# An antibody Fv against basic phospholipase A2 10

The surface of basic phospholipase A2 10 covered by this antibody Fv ran from a lysine-bearing N-terminal helix, across loops rich in nonpolar residues, to a second helix presenting a histidine and an aspartate. Every structure and outcome described here came from computation, and none was measured in a laboratory.

Target sequence: SLLQFNKMIKFETRKSGVPFYAAYGCYCGWGGRRPKDPTDRCCFVHDCCYGKLTKCNTKWDIYSYSLKSGYITCGKGTWCKEQICECDRVAAECLRRSLNTYKNEYMFYPDSRCRGPPEYTC

Starting design: VH: QVQLVQSGAEVKKPGASVKVSCKASGYTFTDHFINWMRQAPGQGLEWMGWINPQNGMTTYADKFQGRVTFTLDTSISTAYMELSRLRSDDTAVYYCAREVDDFGVVLAYWGQGTLVTVSS VL: DVVMTQSPLSLPVTLGQPASISCRSSQSLLIKKFGLLLHWYLQKPGQSPQLLIYLVIIRASGVPDRFSGSGSGTDFTLKISRVEAEDVGVYYCMQSVNGRGTFGQGTKLEIK

In silico complex, binder last:
């Protein structure tokens, strides 16, 4: 679920998903055109990951996971739960690796600067 | 248990400043945002902004930009809100609140409120 | 600025009956990664506000299941399946898009 994803993001980055990532760049918030930076690219890939799970309740399905010894582990469950958790884990780890280029000026990025046809595809 | 205890009521004249304190307990102070709200007598709630105690980052509502300052003393787990150039329409109960589950502006724990009266 | 509009502003209800409060935003509250950033608060007489529901549907800790939220895009509803005396107070919706908050005007619920 989004609550679990938010906790994974905080665990990896020490920044909560809301507000630090909820409107960041183009793909963390609104989508469109191309990712602004490495952090935004993590969100783009996460969008793509959820997009493959068309039969899953990606926002609200509760999966099993643990936050042990400095890393995230996805537990057993339905196919949807395991796939959603994997999407979230990979994104959270990607956001951690991208922290060195995180820009506060992108945190509340205007959606008007993201309009237009996507330049990238999943 | 999470507690936020605010400073006592204040009476101010127009043009003065006020500084309201919010002492937090029952959790790690630097882990969660502190938000500030106000409520004029008989009126609704109004969000003023937040401060991140981890790094001092702030966001202020546009209405208060330039008049409000949020500060911290992390050694005593206390947040402060200072509002300057007070007007009579700044008379209100001022609240601090802590966010829930790291969602920033979702406010689960509220202080008791501080009445600030601005009279000519 | 996001404008939040509640209706009704005054809601007299018979004890034990259902109640429904509407909230409308001037723009979509949907954030792609984090859903609908709409929250509900109750301020009981003489008390500080308390969180009831966040992200439209998630009940805060200790909130009874007779409280439920729903909505999409710009239109949101708080429902109380059976009103109890302790539910008296002013209900506020609040949006938190872009890390900034806006409350609705409030709905005063009273037992008639």
């Amino acid at each position: 679920s989004l609550l679990q994803f938010n906790k994974m993001i905080k665990f990896e980055t020490r920044k909560s998903g809301v507000p630090f990532y909820a409107a960041y760049g183009c793909y963390c918030g609104w989508g469109g055109r191309r990712p602004k930076d490495p952090t935004d690219r993590c969100c783009f890939v996460h969008d793509c990951c959820y997009g493959k799970l068309t039969k899953c309740n990606t926002k609200w399905d509760i999966y099993s996971y643990s936050l042990k010894s400095g890393y995230i582990t996805c537990g057993k469950g339905t196919w949807c739960k395991e796939q959603i958790c994997e999407c979230d884990r990979v994104a959270a780890e990607c956001l951690r690796r991208s922290l060195n280029t995180y820009k506060n000026e992108y945190m509340f990025y205007p959606d008007s600067r993201c309009r237009g046809p996507p330049e990238y595809t999943c | 248990q999470v507690q936020l205890v605010q400073s006592g009521a204040e009476v101010k004249k127009p043009g003065a400043s006020v500084k309201v304190s919010c002492k937090a307990s029952g959790y790690t102070f630097t882990d969660h945002f502190i938000n500030w709200m106000r409520q004029a007598p008989g009126q609704g709630l109004e969000w003023m902004g937040w401060i991140n105690p981890q790094n001092g980052m702030t966001t202020y509502a546009d209405k208060f930009q330039g008049r409000v300052t949020f500060t911290l003393d992390t050694s005593i787990s206390t947040a402060y809100m200072e509002l300057s150039r007070l007007r009579s329409d700044d008379t209100a109960v001022y609240y601090c609140a802590r966010e829930v589950d790291d969602f920033g502006v979702v406010l689960a724990y509220w202080g008791q409120g501080t009445l600030v009266t601005v009279s000519s | 600025d996001v404008v939040m509009t509640q209706s009704p502003l005054s809601l007299p209800v018979t004890l034990g009956q259902p109640a429904s409060i509407s909230c409308r935003s001037s723009q979509s509250l949907l954030i792609k990664k984090f859903g609908l950033l709409l929250h509900w608060y109750l301020q009981k007489p003489g008390q500080s506000p308390q969180l009831l529901i966040y992200l439209v549907i998630i009940r805060a800790s200790g909130v009874p299941d007779r409280f439920s939220g729903s909505g999409s895009g710009t239109d949101f509803t708080l429902k109380i399946s059976r009103v109890e005396a302790e539910d008296v107070g002013v209900y506020y919706c609040m949006q938190s898009v872009n890390g900034r908050g806006t409350f609705g005007q409030g709905t005063k619920l009273e037992i008639k």

Binder residues are marked VH or VL, and all others belong to the target. Numbering is sequential along each chain. Each variant was built on the running best and compared with it.

## The rim and the outer loops

The first variant was VH Gln54Phe/Met57Ser, in CDR-H2, where the glutamine grazed Arg14 and the methionine rested on Met107. With these edits, the complex was predicted to form less readily, and the starting design stayed. No reliable pose emerged. Serine may have been too short to replace the methionine's packing, but the edits were not tested separately.

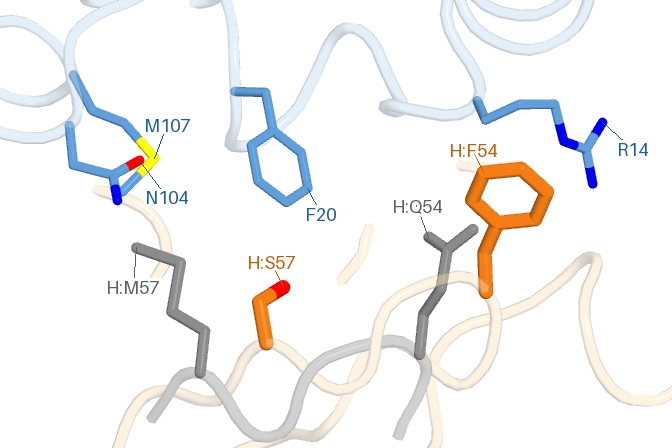
VH Gln54Phe/Met57Ser is shown near Arg14, Phe20 and Met107, with old side chains gray, new ones orange and target residues blue. Throughout, dashed lines are the polar contacts of just the one model drawn; the text counts only contacts that most of the models share.

VH Asp31Glu/VL Gly35Asp changed a CDR-H1 aspartate whose backbone hydrogen-bonded to Lys10 and a CDR-L1 glycine that brushed Leu2. Under this pair, the modelled interface became far weaker, and the binder could not be placed with confidence. Both edits added bulk, so crowding was one possible cause.

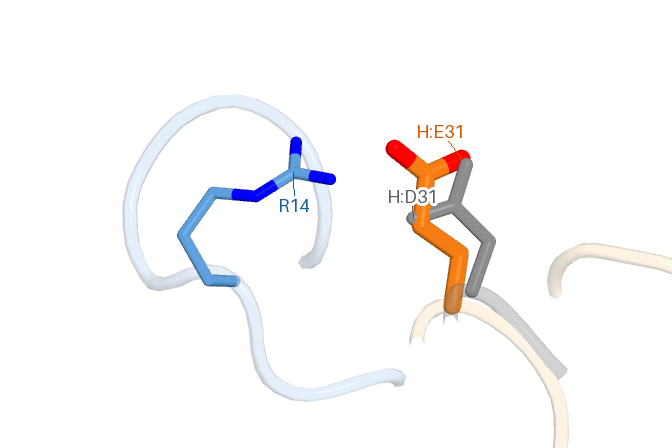
VH Asp31Glu is laid onto the earlier design's pose beside Arg14.

VL Val97Trp enlarged a CDR-L3 residue that lay against Trp30. The predicted complex was looser than with the running best. Its geometry was uncertain, but an indole ring may have needed more room than this position offered.

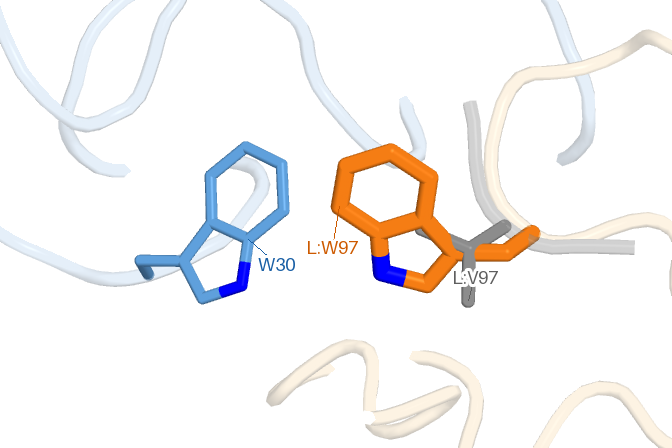
VL Val97Trp is shown beside Trp30.

VH Asp31Tyr/VL Gly99Asn altered the aspartate bonded to Lys10 and a CDR-L3 glycine at the fringe of Pro19 and Phe108. This variant was computed to be a weaker binder than the running best. Without a dependable pose, no contact could explain the loss, and the starting design remained in place.

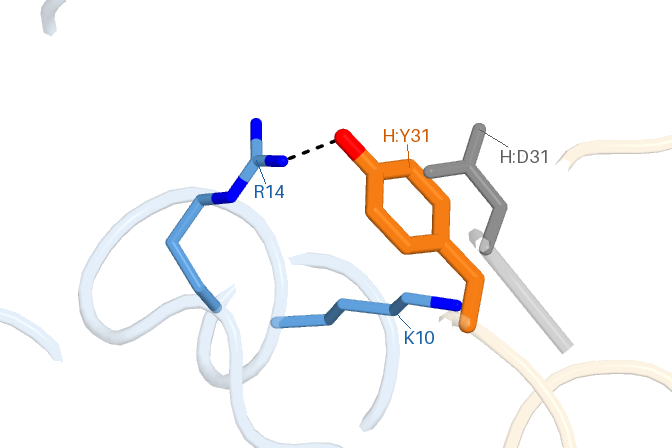
VH Asp31Tyr is shown with Lys10 and Arg14.

## CDR-H3 and the N-terminal helix

VH Phe103Leu/VL Ile31Leu changed two nonpolar contacts. The CDR-H3 phenylalanine lay against Leu3, Asn6 and Val18, and the CDR-L1 isoleucine against Ala22 and Trp30. Once these edits were made, the binder was predicted to hold the target more tightly, and it became the running best.

VH Leu103 kept Leu3 and Val18 but released Asn6, while VL Leu31 kept both its partners. Nearby, VH Met57 reached Phe20, VL Leu55 reached Leu3, and VL Phe34 traded Ile9 and Tyr21 for Phe5. The leucines may have let the loops settle differently while preserving nonpolar packing, although this variant could not divide the credit.

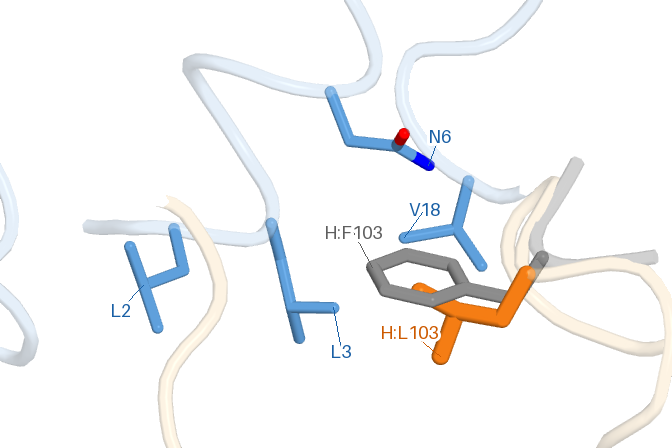
VH Phe103Leu is shown among Leu2, Leu3, Asn6 and Val18.

VH Asp101Glu/Leu107Ala lay within CDR-H3. The aspartate's backbone hydrogen-bonded to Asn6, and the leucine had no lasting contact with the target. With both edits, the complex was expected to form more readily, and both were carried forward.

VH Glu101 kept the backbone bond, touched Leu3 and formed a salt bridge with Lys7. VH Gln54 also gained a hydrogen bond to the backbone of Arg14. Glutamate's extra methylene plausibly helped its charge reach the lysine. VH Ala107 still made no steady contact, but it could have contributed through the loop's shape.

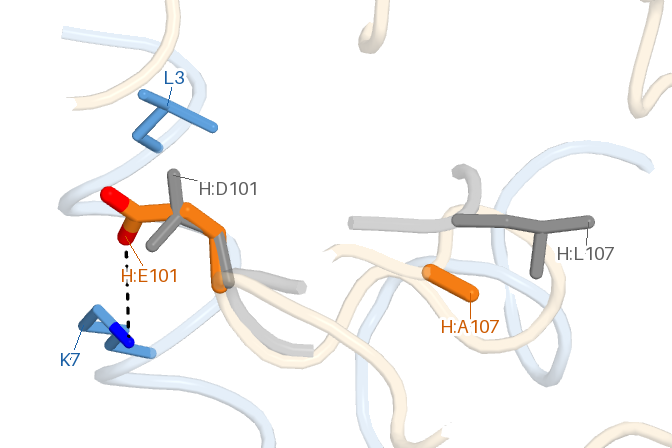
VH Asp101Glu/Leu107Ala is shown with Leu3 and Lys7.

VH Asp102Gly removed the neighbouring side chain. This aspartate formed salt bridges with Lys7 and Lys10, lay against the latter, and bonded through its backbone to Asn6 and Ser16. Under this edit, the predicted interface became far weaker, and the aspartate was retained. No trustworthy pose resulted. Glycine cannot pair with the lysines' positive charges, and its flexibility may also have unsettled the loop.

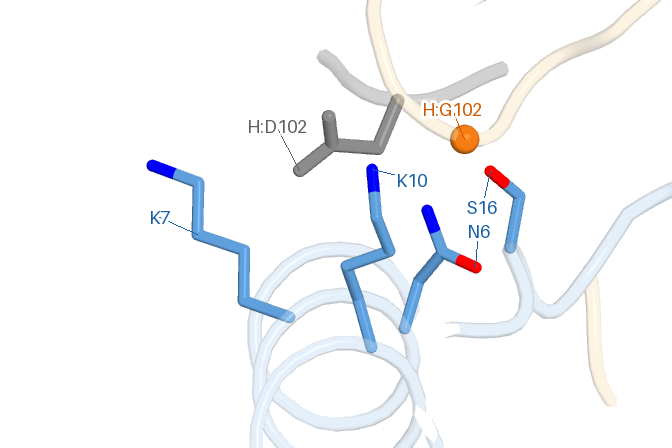
VH Asp102Gly is shown with Asn6, Lys7, Lys10 and Ser16.

VH Leu103Asn/VL Leu31Tyr replaced the leucine touching Leu3 and Val18 and the one touching Ala22 and Trp30. The modelled complex was far looser than with the running best, and its arrangement was unresolved. A polar amide among nonpolar neighbours, an oversized ring, or both could have been responsible.

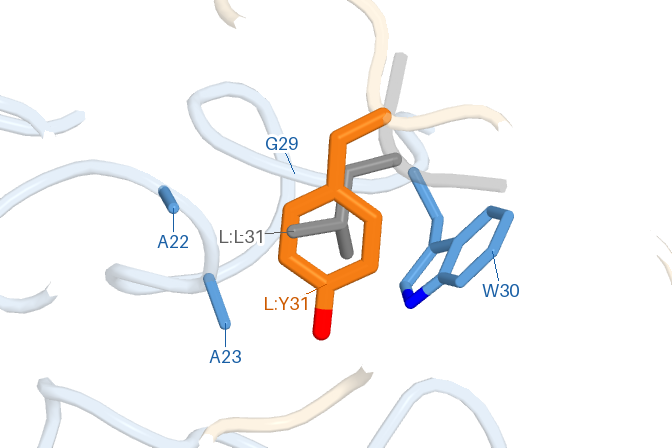
VL Leu31Tyr is shown with Ala22, Ala23, Gly29 and Trp30.

VH Leu103Phe returned the original residue to the site against Leu3 and Val18. This variant was predicted to be a weaker binder than the running best, so leucine stayed. The ring regained Asn6, and VH Asp102 settled against Ser16. However, VH Gln54 lost Arg14, VH Met57 lost Phe20, and VH Glu101 lost Leu3. This single edit isolated a preference for leucine and suggested that a larger side chain could gain contact locally at its neighbours' expense.

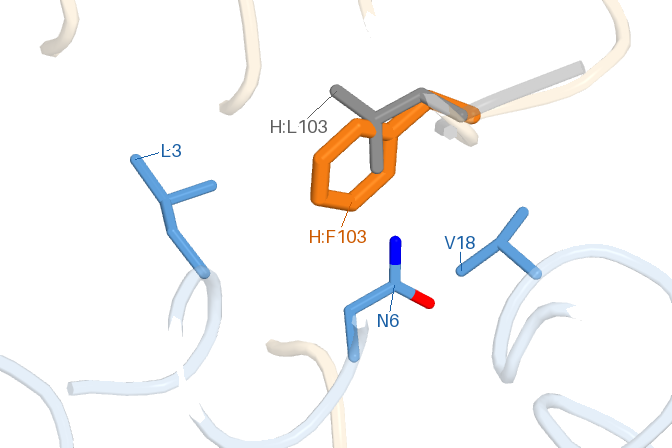
VH Leu103Phe is shown against Leu3, Asn6 and Val18.

## Charged contacts and the second CDRs

VH Glu101Tyr/VL Lys32Arg changed a charged residue in each chain. The glutamate engaged Leu3, Asn6 and Lys7, while the CDR-L1 lysine paired with Asp47 and shared a backbone hydrogen bond with Gly29. Once edited, the binder was expected to hold the target far more loosely, and the pair was dropped.

VL Arg32 kept the salt bridge and backbone bond, but its packing shifted from Asp47 to Gly29, Trp30 and Gly31. VH Tyr101 kept only the bond to Asn6. VH Asp102 also lost Lys7, and VH Asp31 and VH Gln54 lost Arg14. Poorer pairing with these basic residues was a likely cause, though neither edit could be blamed alone.

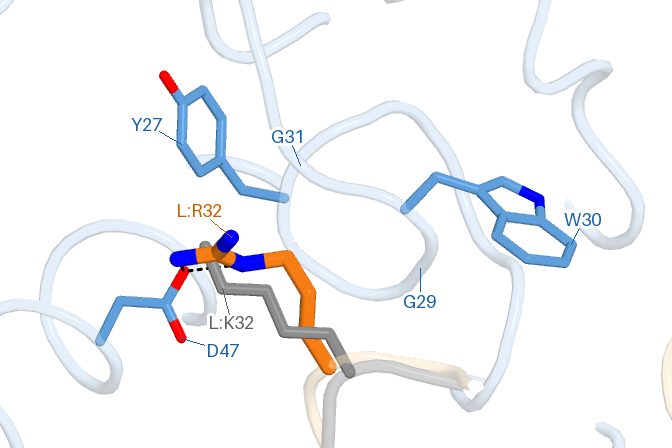
VL Lys32Arg is shown with Gly29, Trp30, Gly31 and Asp47.

VL Ile57Tyr replaced a CDR-L2 residue resting on Trp60. With this edit, the complex was predicted to form about as readily as before, and isoleucine was kept. Tyrosine rested on the same tryptophan, suggesting that either side chain supplied enough nonpolar surface.

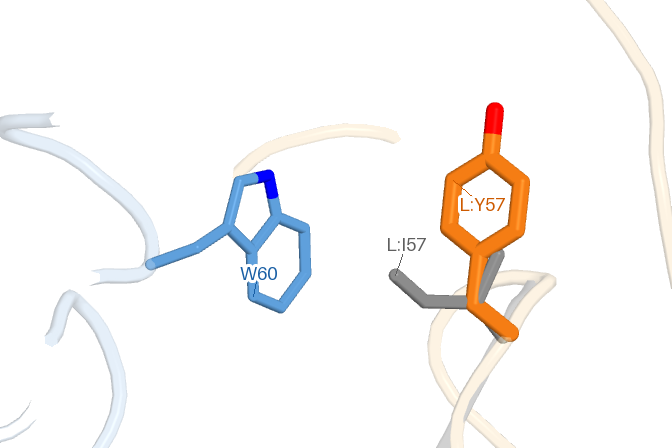
VL Ile57Tyr is shown beside Trp60.

VH Asn55Asp added a negative charge at a CDR-H2 position with no persistent target contact. Under this edit, the computed interface became stronger, and the variant became the running best. The aspartate made no persistent contact either, so direct contacts did not explain the gain. Longer-range attraction to the basic target was one possibility.

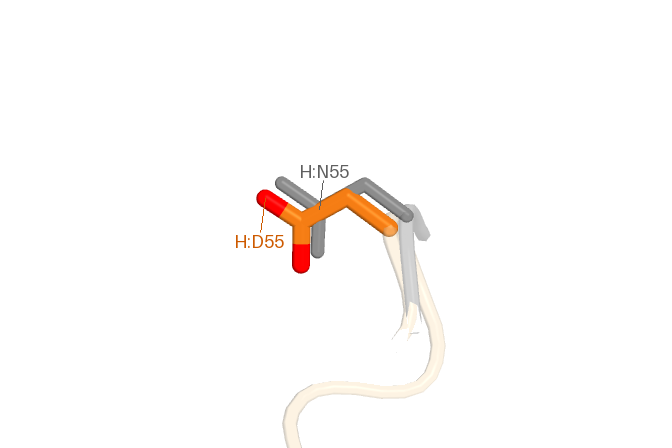
VH Asn55Asp is shown with no target residue close enough to draw.

## The helix face and its neighbouring loops

VH Asp102Gly/VL Leu30Glu changed the aspartate that bridged Lys7 and Lys10, along with a CDR-L1 leucine that skimmed Trp30 and Lys59. The predicted complex was far looser than with the running best. VL Glu30 formed a salt bridge with Lys59, and VL Phe34 reached Ile9, but VH Gly102 kept only its backbone bond to Asn6. VH Glu101 lost Leu3 and Asn6, and VH Gln54 lost Arg14. A new ion pair elsewhere apparently could not make up for the aspartate.

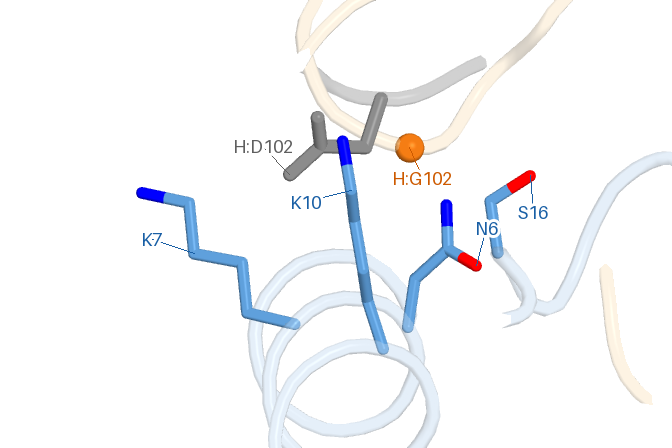
VH Asp102Gly is shown beside Asn6, Lys7, Lys10 and Ser16.

VH Leu103Tyr/Gly104Arg enlarged adjacent CDR-H3 residues, the leucine on Leu3 and Val18 and a glycine just reaching Val18. This variant was modelled as a far weaker binder than the running best, with no credible placement. Added bulk and polarity may have suited the nonpolar patch poorly, and nearby target lysines may have repelled the arginine.

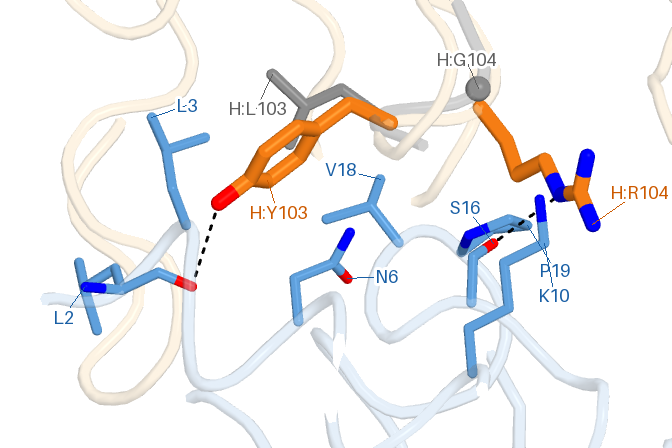
VH Leu103Tyr/Gly104Arg is shown with Leu3, Asn6, Lys10, Val18 and Pro19.

VL Tyr54Arg altered a framework residue that leaned on Leu3. Once it carried this edit, the binder was predicted to bind far more loosely, so tyrosine stayed. Arginine scarcely reached Leu3, and both VH Glu101 and VH Asp102 lost their salt bridges to Lys7. Replacing the ring with a positive charge probably cost packing and disturbed the nearby ion pairs.

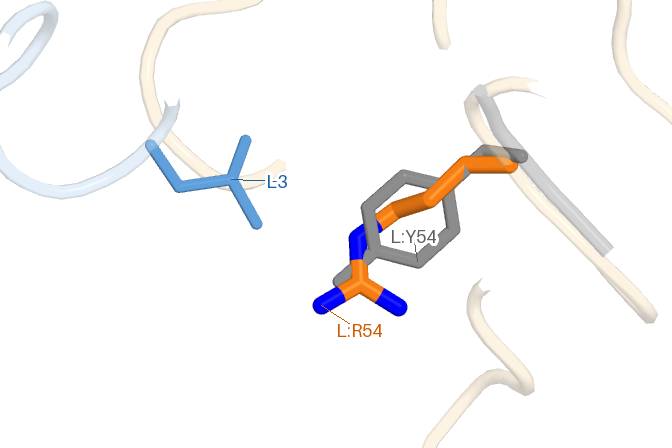
VL Tyr54Arg is shown beside Leu3.

VH Phe33Leu/Asp102Pro changed the CDR-H1 ring on Pro19 and Phe20 and the aspartate engaging Asn6, Lys7 and Lys10. With these edits, the complex was expected to form less readily, and neither was kept.

VH Leu33 retained both partners, while VH Pro102 lay against Leu3, Asn6, Lys7 and Lys10. VH Trp50, VH Asn52 and VH Met57 gained contacts with Pro19, Phe20 and Asn104, respectively, but VH Glu101 lost its hold on the helix. Proline has neither a charge nor a backbone NH, and the added packing seemingly did not repay the lost polar bonds. The share due to VH Phe33Leu remained unknown.

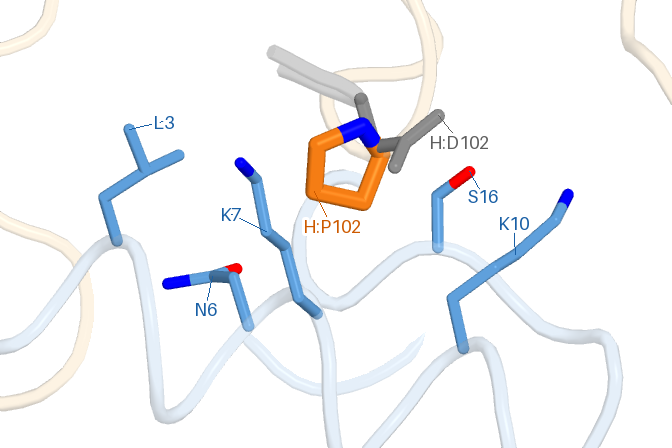
VH Asp102Pro is shown with Leu3, Asn6, Lys7 and Lys10.

VL Phe34Asn replaced a CDR-L1 ring nestled among Phe5, Asn6, Gly17, Val18 and Ala22. Under this edit, the predicted interface became far weaker, and phenylalanine stayed. Asparagine touched only Ala22 and hydrogen-bonded to its backbone. That bond was probably a poor exchange for filling a largely nonpolar pocket.

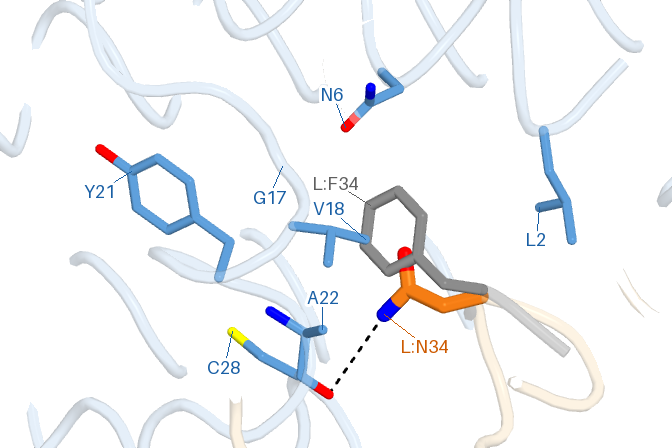
VL Phe34Asn is shown among Asn6, Gly17, Val18, Tyr21 and Ala22.

## The whole interface

The best design carried VH Asn55Asp/Asp101Glu/Phe103Leu/Leu107Ala and VL Ile31Leu. It was predicted to bind far better than the starting design, with moderate confidence in the modelled interface.

Final design: VH: QVQLVQSGAEVKKPGASVKVSCKASGYTFTDHFINWMRQAPGQGLEWMGWINPQDGMTTYADKFQGRVTFTLDTSISTAYMELSRLRSDDTAVYYCAREVEDLGVVAAYWGQGTLVTVSS VL: DVVMTQSPLSLPVTLGQPASISCRSSQSLLLKKFGLLLHWYLQKPGQSPQLLIYLVIIRASGVPDRFSGSGSGTDFTLKISRVEAEDVGVYYCMQSVNGRGTFGQGTKLEIK

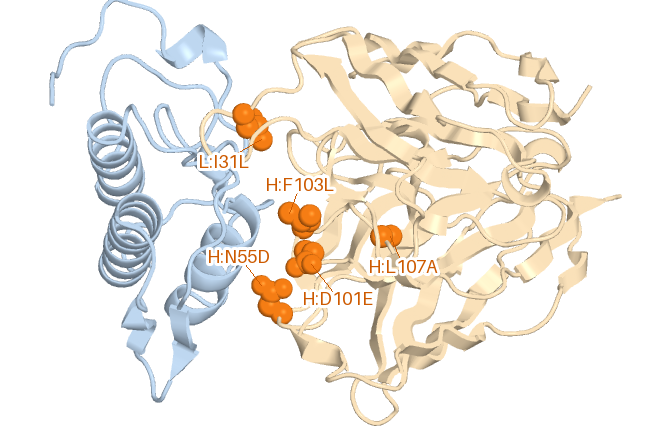
The final complex is shown with the target pale blue, the binder pale orange and the side chains that differ from the start as orange spheres.

Along the N-terminal helix, the predictions favored acidic residues beside compact nonpolar packing. VH Glu101 and VH Asp102 met Lys7, the aspartate also met Lys10, and VH Leu103 and VL Tyr54 covered Leu3. An aspartate at VH 55 was favored even without direct contact.

Across the adjoining surface, the favored design placed the ring of VL Phe34 in the pocket by Phe5 and Val18, paired VL Lys32 and VL Lys33 with Asp47, and set the aliphatic VL Leu31 and VL Val97 against Trp30. VL Lys33 was never varied, so its role rested on contacts alone. At VL 57, isoleucine and tyrosine served about equally against Trp60.

The predictions disfavored removing the acid at VH 102, asparagine at VL 34, arginine at VL 54, and bulky rings at VH 103 or VL 97. Less certainly, because the evidence came from paired edits, they also argued against polar residues at VH 103, tyrosine at VH 101, and larger side chains in place of the loop glycines nearest the target.